# Swapping side chains on a nanobody against VapC

The target is VapC, a bacterial ribonuclease. Its sequence is: MIVADTNVIAYLLIPSPFTEMAEQLYTQDTEWVAPALWRSEFRNVLSLYMRRSLLSLDQAVALQEEAEDLLRGNEYDVVSADVLALSRDSGCSAYDCEFVVLARFLGVPLVTADRRLARAFPQYARPLETAAG

The site combines helices and loops, offering aromatic and aliphatic side chains alongside a cluster of arginines. The binder is a nanobody that starts as: EVQLVESGGGLVQPGGSLTLSCAASGFTISNAVLAWYRQAPGKKRELVAGITDTGRTKYADSVKGRFTISRDNAKNSVYLQMNSLRAEDTAVYYCAAYDLDGGASSVLAYWGQGTLVTVSS

Modelled complex:
């Protein structure tokens, strides 16, 4: 079980130079969890791809449905007080702290492609390039 | 404002060579993964080559041994050297940059406008 950052979910499903790493991570651990915020972040990724004419609406809807199937039954709410306390103490955004709070609560690593987040929380977060290898 | 601007496309004969350039402005590429994509008429956009911030490279099987991706962080630029060009290499070529420090927005590559490469006799 890992907490997957939205960027890792996106790299798994949207072809990029990181897709092979994300696929390797999935073969090592098929149980990905995330805070419910991930849905809104993933919709925003797809919305920006549509604005750049990289995806049609039908393609974006299909990708969102595939991502939601991947995370079905593995979405969590996080305690607001825990998120706010971690954000205050770390200086990281509340958005990023949702993923970290969930990883801490479940006792599992957060995997992220964001190097700043991995550096800020080395006891909870692993970079994708090291977690996949 | 982040911009990527491709240049160096044109008409070339089979077996010829071209160098594509992509200049970035509005961010520093040193912490980015850079890629070249191409899109032929009526086809999906495909990854051609990628280069990490540490210089590790990846190529599509169709271009291995013919194309070389490189980066110049001092010039804030990425390049694609294309040798032994074939008719099937005809496409619009796009530069892309994935900002490794961008959080959720790091999945949103910055894209250039594209430069046309035509390989015909």
């Amino acid at each position: 079980m890992i907490v997957a950052d939205t960027n890792v979910i996106a790299y798994l499903l949207i072809p990029s130079p990181f897709t092979e790493m994300a696929e390797q991570l999935y073969t090592q651990d098929t149980e990905w969890v995330a805070p419910a915020l991930w849905r809104s972040e993933f919709r925003n990724v797809l919305s920006l791809y549509m604005r750049r004419s990289l995806l049609s609406l039908d393609q974006a809807v299909a990708l969102q449905e595939e991502a939601e199937d991947l995370l079905r039954g593995n979405e969590y709410d996080v305690v607001s007080a825990d998120v706010l306390a971690l954000s205050r103490d770390s200086g990281c955004s509340a958005y990023d702290c949702e993923f970290v709070v969930l990883a801490r609560f479940l006792g599992v690593p957060l995997v992220t492609a964001d190097r700043r987040l991995a550096r800020a929380f080395p006891q909870y977060a692993r970079p994708l390039e090291t977690a996949a290898g | 404002e982040v911009q990527l601007v491709e240049s160096g496309g044109g008409l070339v004969q089979p077996g010829g060579s071209l160098t594509l350039s992509c200049a970035a402005s509005g961010f520093t590429i040193s912490n980015a993964v850079l890629a070249w994509y191409r899109q032929a008429p009526g086809k999906k956009r495909e990854l051609v080559a990628g280069i990490t911030d540490t210089g590790r490279t990846k190529y599509a099987d169709s271009v291995k041994g013919r194309f070389t991706i490189s980066r110049d962080n001092a010039k804030n630029s990425v390049y694609l050297q294309m040798n032994s060009l074939r008719a099937e290499d005809t496409a619009v070529y796009y530069c892309a940059a994935y900002d490794l420090d961008g959080g959720a927005s790091s999945v949103l590559a910055y894209w250039g406008q594209g430069t046309l490469v035509t390989v015909s006799s």

All structures and changes in binding described here are computed, not measured. Numbering runs sequentially along each chain rather than by an antibody scheme. Each trial makes swaps in the working design, the best binder so far, and is compared with it. CDR1, CDR2 and CDR3 are the binder's recognition loops.

## 1. What comes of aspartate 53 to tryptophan with alanine 104 to tyrosine?

The pair comes out behind in the prediction. Asp53 in CDR2 forms a salt bridge with target Arg115, while Ala104 in CDR3 only grazes target Glu41. The variant cannot be placed reliably, and either lost charge or added bulk could be responsible.

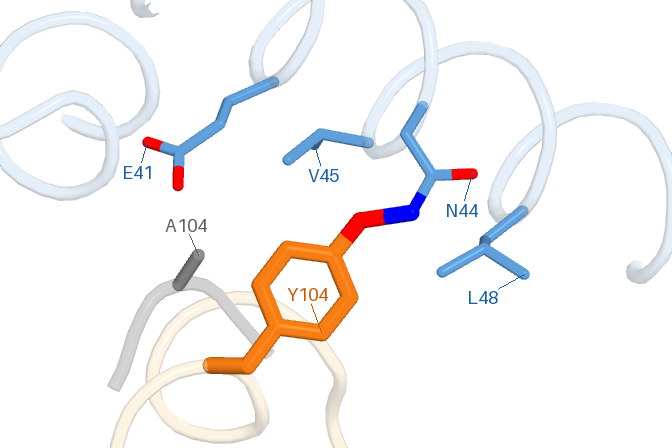
Alanine 104 to tyrosine, with the old side chain gray, the new one orange and target Glu41, Asn44, Val45 and Leu48 blue. Dashes in these pictures mark polar contacts in a single prediction; the text goes by what most predictions agree on, which may be fewer bonds.

## 2. How does aspartate 53 to proline fare?

Its predicted effect is negative, and no dependable pose emerges. Proline cannot pair with the positive charge of target Arg115, and it may also constrain CDR2.

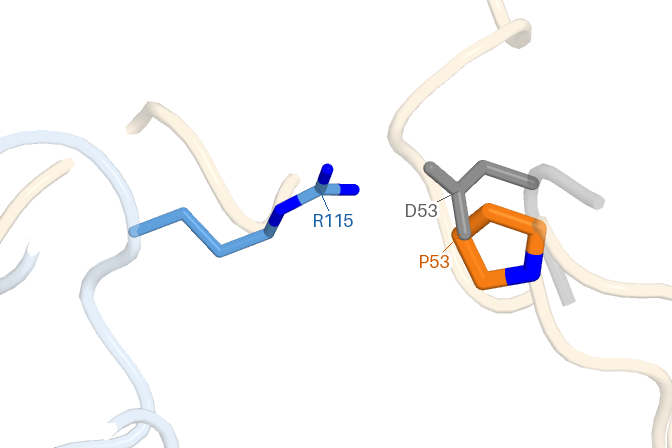
Aspartate 53 to proline beside target Arg115.

## 3. What does aspartate 101 to tyrosine do?

It comes out ahead in the prediction and joins the working design. In CDR3, Asp101 lies against target Arg116 and forms a salt bridge with Arg119. Tyrosine keeps a backbone hydrogen bond to Arg116, hydrogen-bonds to Arg119 and rests against both as well as Arg115. This broader contact plausibly repays the lost charge. A backbone hydrogen bond to target Arg52 also passes from binder Trp111 to Ala109.

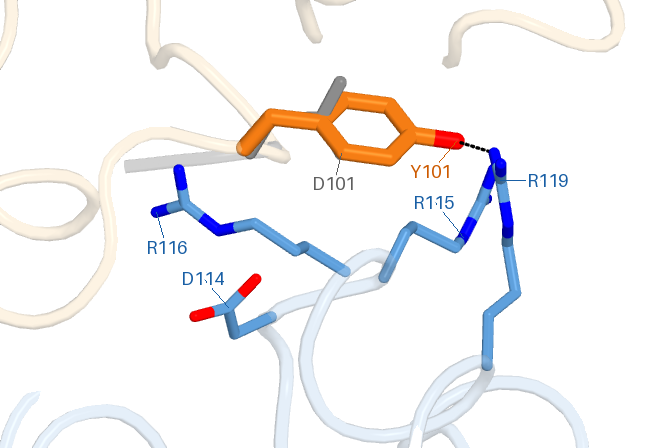
Aspartate 101 to tyrosine with target Arg115, Arg116 and Arg119.

## 4. What about alanine 35 to valine, tyrosine 98 to asparagine and tyrosine 101 to threonine?

The prediction puts this variant far behind, with its placement uncertain. Ala35 in CDR1 only brushes target Pro17, but Tyr98 in CDR3 nestles against target Tyr11, Ser16, Pro17 and Phe18, and Tyr101 covers the arginine cluster. Losing the rings probably removes much packing, though no swap can be singled out.

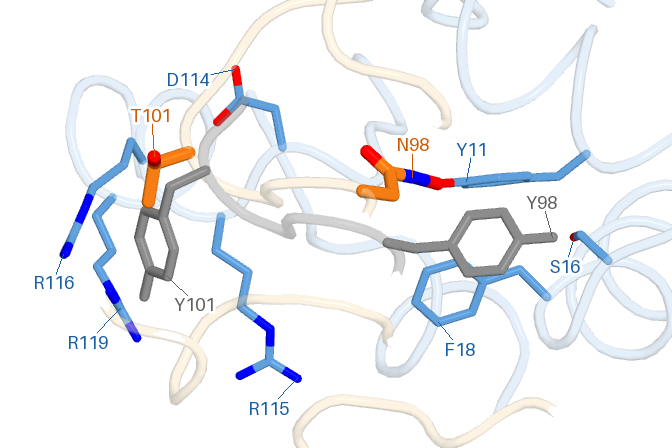
Tyrosine 98 to asparagine and tyrosine 101 to threonine with target Tyr11, Phe18, Arg115 and Arg119.

## 5. How do tyrosine 98 to arginine and glycine 102 to arginine fare?

The predicted effect is strongly negative, leaving no trustworthy pose. Tyr98 gives up its ring at the target's aromatic patch, and Gly102 skims target Arg116 before the swap. Extra positive charge may be unwelcome so near the target's arginines.

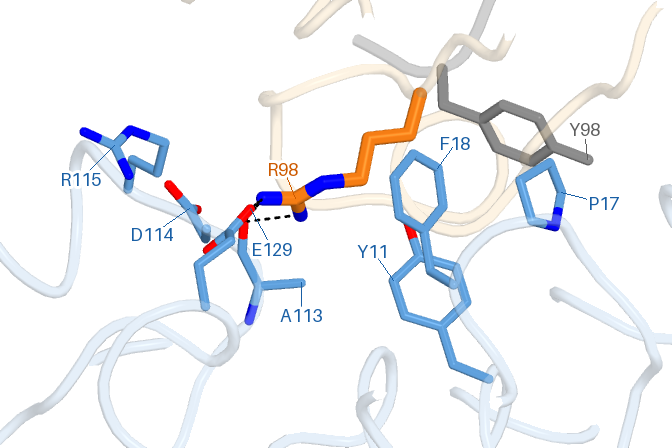
Tyrosine 98 to arginine with target Tyr11, Pro17, Phe18 and Arg115.

## 6. What follows from valine 107 to isoleucine?

The prediction is about level, so valine stays. Val107 in CDR3 contacts target Asn7, Ala10, Tyr11 and Val45 and makes a backbone hydrogen bond to Tyr49. The larger isoleucine retains only Asn7 and Val45. New contacts from binder Ala35, Tyr37 and Leu47 to the target's Pro15–Pro17 loop may offset that loss.

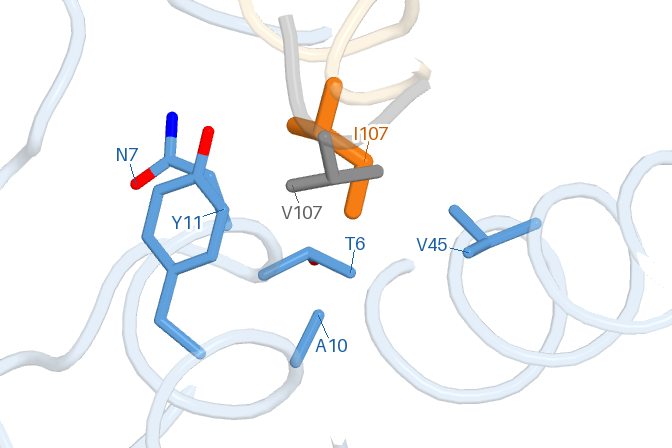
Valine 107 to isoleucine with target Asn7, Ala10, Tyr11 and Val45.

## 7. What happens with leucine 100 to lysine, alanine 104 to proline and valine 107 to threonine?

These CDR3 swaps fall far behind in the prediction, and the pose is unresolved. Leu100 sits against target Phe18 and Arg115, bonding backbone to backbone with the latter, while Ala104 has no lasting contact. Charge beside an arginine, a stiffer loop and a hydroxyl among nonpolar neighbors could each contribute.

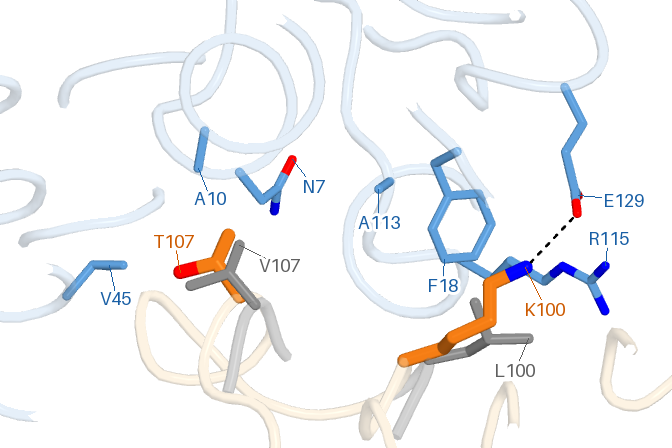
Leucine 100 to lysine and valine 107 to threonine with target Asn7, Phe18, Val45 and Arg115.

## 8. What about tyrosine 98 to methionine with leucine 100 to threonine?

A large negative effect is predicted, with no reliable placement. Both original residues lean on target Phe18. Flexible methionine and short, polar threonine probably cover that surface less well.

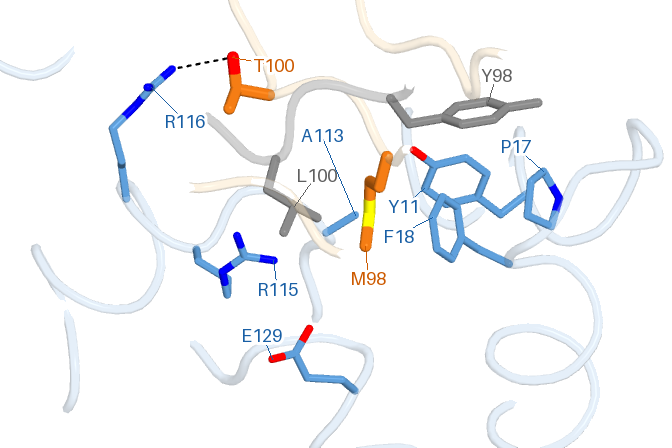
Tyrosine 98 to methionine and leucine 100 to threonine with target Tyr11, Pro17, Phe18 and Arg115.

## 9. Where does aspartate 53 to glycine land?

It lands far behind in the prediction, without a credible pose. Glycine, like proline and tryptophan, cannot form the salt bridge to target Arg115. That shared loss suggests the charge matters here.

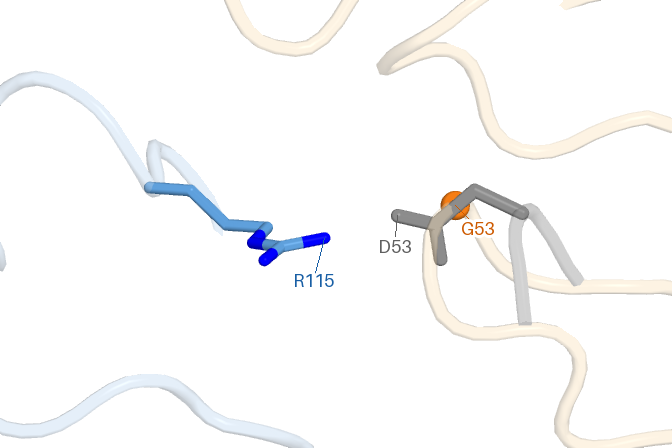
Aspartate 53 to glycine beside target Arg115.

## 10. What comes of lysine 58 to asparagine with serine 106 to alanine?

The predicted effect is strongly positive, and both swaps are carried forward. In CDR2, position 58 trades a salt bridge with target Glu20 for a hydrogen bond to the backbone of target Pro17. In CDR3, position 106 loses its backbone hydrogen bond to target Tyr11 and now only grazes it.

Binder Ala35, Tyr37 and Leu47 gain contacts with the target's Pro15–Pro17 loop. Closer seating may help, but the same gains appear in the level result of trial 6, so they are an incomplete explanation.

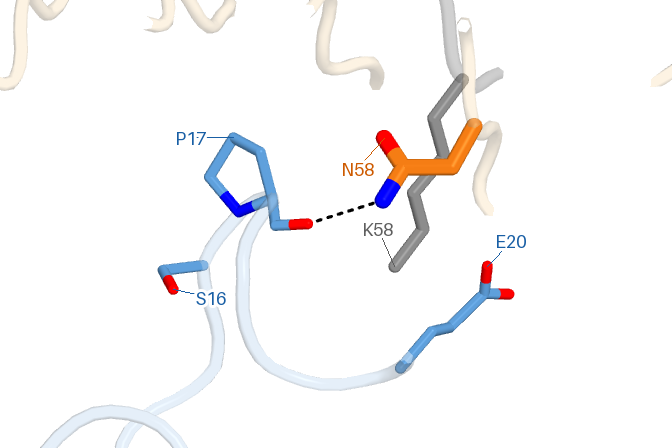
Lysine 58 to asparagine with target Ser16, Pro17 and Glu20.

## 11. How do tyrosine 101 to aspartate and valine 107 to serine fare?

They come out far behind in the prediction. Asp101 regains the salt bridge to target Arg119 but lacks tyrosine's broad packing. Ser107 meets target Val45, giving up valine's contacts with Asn7, Ala10, Tyr11 and Tyr49. Thinner packing at either position could account for the drop.

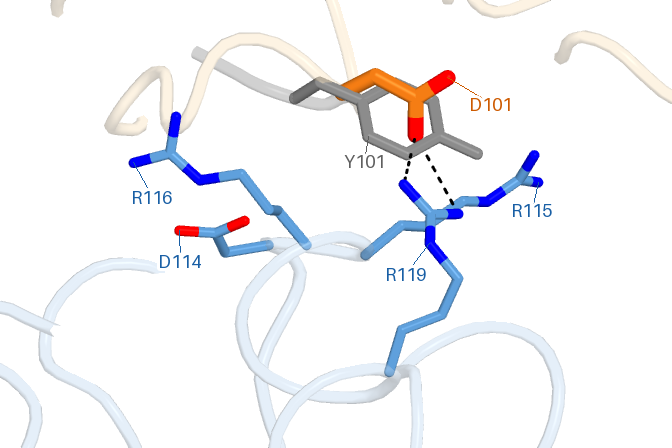
Tyrosine 101 to aspartate with target Arg115, Arg116 and Arg119.

## 12. What does valine 107 to isoleucine do alongside Asn58 and Ala106?

Here its predicted effect is strongly negative. Isoleucine exchanges target Ala10 and Tyr11 for Thr6 and Val45, keeping Asn7 and the bond to Tyr49, while binder Ala106 gains a backbone hydrogen bond to target Tyr11. These changes do not explain so large a drop, but the contrast with trial 6 suggests that context matters.

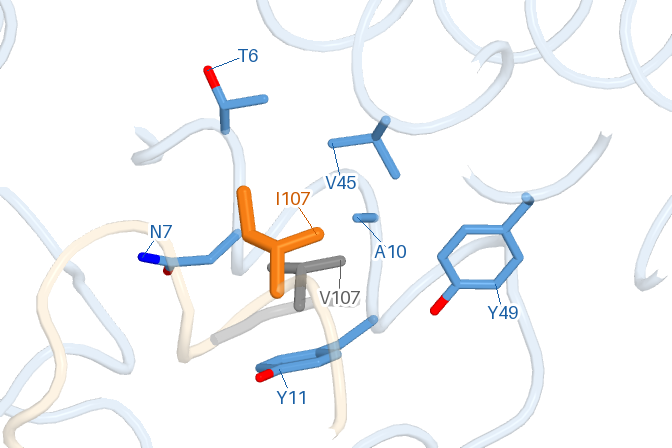
Valine 107 to isoleucine with target Thr6, Asn7, Val45 and Tyr49.

## 13. What about leucine 100 to serine with tyrosine 101 to glutamine?

This pair finishes far behind in the prediction and cannot be positioned with confidence. Leu100 and Tyr101 together span target Phe18 and the arginine cluster, a surface that smaller polar side chains probably cover poorly.

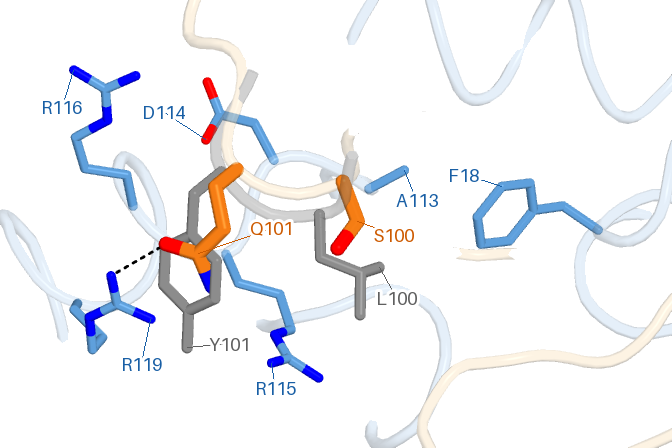
Leucine 100 to serine and tyrosine 101 to glutamine with target Phe18, Arg115, Arg116 and Arg119.

## 14. What follows from serine 105 to tyrosine?

The prediction is essentially unchanged, so serine remains. Ser105 in CDR3 has no persistent contact, and tyrosine only just reaches target Leu48. The ring apparently buries too little surface to matter.

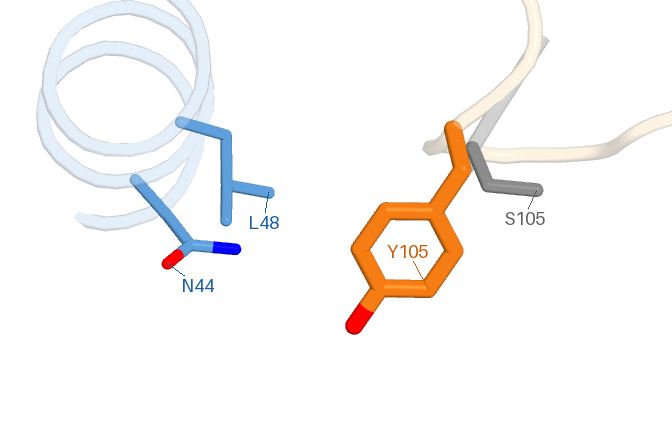
Serine 105 to tyrosine with target Asn44 and Leu48.

## 15. What happens with leucine 100 to proline, tyrosine 101 to aspartate and leucine 108 to proline?

The trio comes out ahead in the prediction and enters the working design. Pro100 loses target Phe18 and, lacking an amide hydrogen, cannot donate a backbone hydrogen bond; it only brushes Arg115. Asp101 lies against target Arg116 and pairs with Arg119. Pro108, also in CDR3, gives up leucine's contacts with target Val45, Leu48 and Tyr49.

These local losses do not explain the gain, but the whole pose shifts. Binder Asn31 gains a backbone hydrogen bond to target Arg115, and binder Tyr37 and Lys44 meet target Leu54 and Ser53, as some contacts with target Pro15 and Pro17 disappear. The prolines may shape CDR3 to favor this new seating.

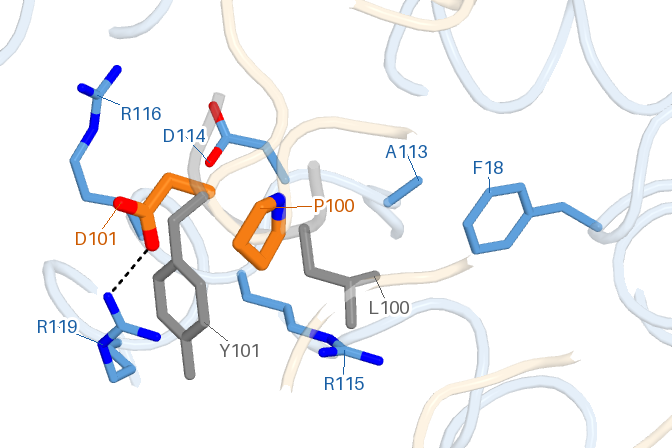
Leucine 100 to proline and tyrosine 101 to aspartate with target Phe18, Arg115, Arg116 and Arg119.

## 16. How do aspartate 101 to lysine and serine 105 to valine fare?

Their predicted effect is large and negative. Lys101 loses the salt bridge to target Arg119 and scarcely reaches Arg116, while position 105 makes only glancing contacts before and after. Binder Asn31 and Lys44 lose contacts as Thr52 and Thr54 gain others. Reversing the charge beside the arginines is the likeliest cause, though it is not tested alone.

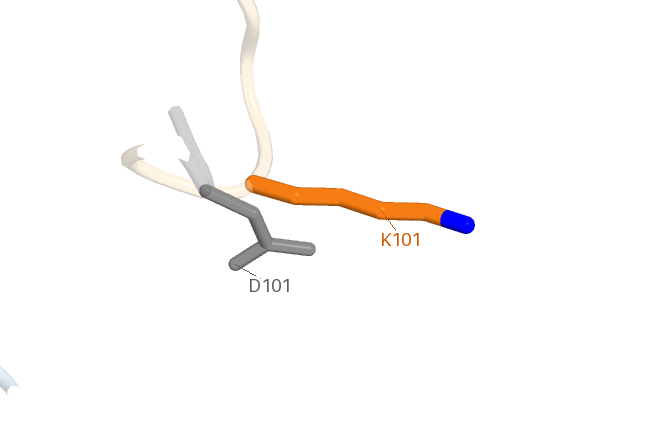
Aspartate 101 to lysine, with the old binder laid onto the new pose and no target residue close enough to draw.

## 17. What comes of asparagine 31 to serine with valine 107 to isoleucine?

The predicted effect is positive, and both swaps are kept. Ser31 in CDR1 preserves the backbone hydrogen bond to target Arg115. In the shifted pose, Val107 faces target Leu48 and Tyr49, and isoleucine extends that contact to Leu54. Its extra carbon may suit this nonpolar patch, although serine could share the credit.

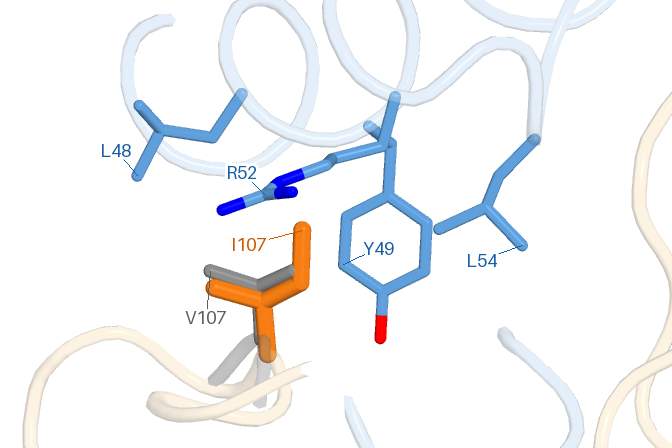
Valine 107 to isoleucine with target Leu48, Tyr49, Arg52 and Leu54.

## 18. What about isoleucine 51 to valine with glycine 103 to histidine?

The pair comes out behind in the prediction. Position 51 in CDR2 loses a faint contact with target Pro17. Gly103 in CDR3 skims target Asn7 and Tyr11, whereas histidine rests on target Phe18, and binder Ile107 gains target Arg52. The contacts do not explain the decline; lost loop flexibility or poorer internal packing might.

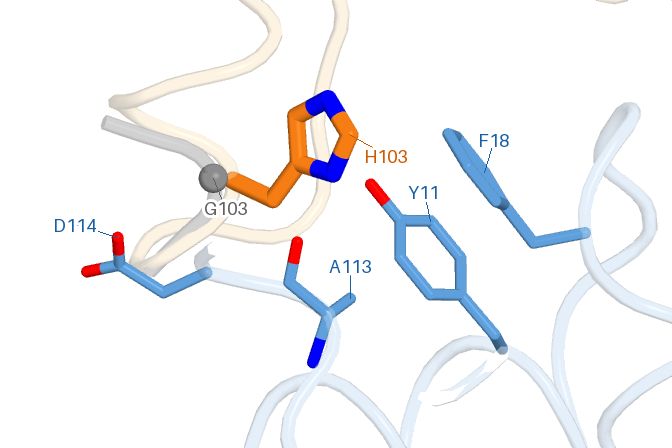
Glycine 103 to histidine with target Tyr11, Phe18, Ala113 and Asp114.

## Which design is best overall?

The working design from trial 17 comes out far ahead of the start in the prediction, with a confidently modelled interface. It carries Ser31, Asn58, Pro100, Ala106, Ile107 and Pro108, with position 101 back at aspartate.

Its sequence is: EVQLVESGGGLVQPGGSLTLSCAASGFTISSAVLAWYRQAPGKKRELVAGITDTGRTNYADSVKGRFTISRDNAKNSVYLQMNSLRAEDTAVYYCAAYDPDGGASAIPAYWGQGTLVTVSS

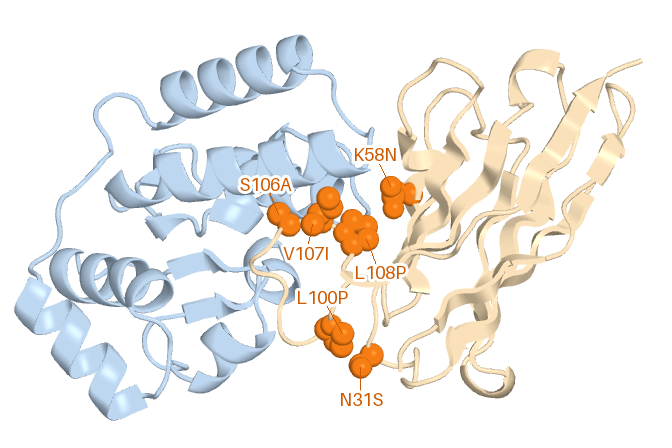
The final complex, with the target pale blue, the binder pale orange and side chains that differ from the start as orange spheres.

## What does this target want from a binder?

The predictions favor acidic side chains facing the arginine cluster: binder Asp53 for target Arg115, and binder Asp101 for target Arg119, although tyrosine does better at 101 in the earlier pose. They also favor keeping binder Tyr98 against target Tyr11, Pro17 and Phe18, though it is only ever replaced alongside other swaps. Binder Val33 shares that patch, and Asn58 hydrogen-bonds to the target backbone nearby.

In the final model, small Ala106 and branched, nonpolar Ile107 of the binder fit the target's helical surface around Tyr49. Framework residues Tyr37, Lys44, Arg45 and Trp111 enclose the target loop around Leu54.

The predictions argue against removing the charge at binder position 53, adding positive charge from 98 to 102, or using combinations that put small polar residues at 100 or 107. Finer choices depend on context: the prolines at 100 and 108 are favored only as part of a group, and isoleucine at 107 is part of a predicted gain only after the pose shifts.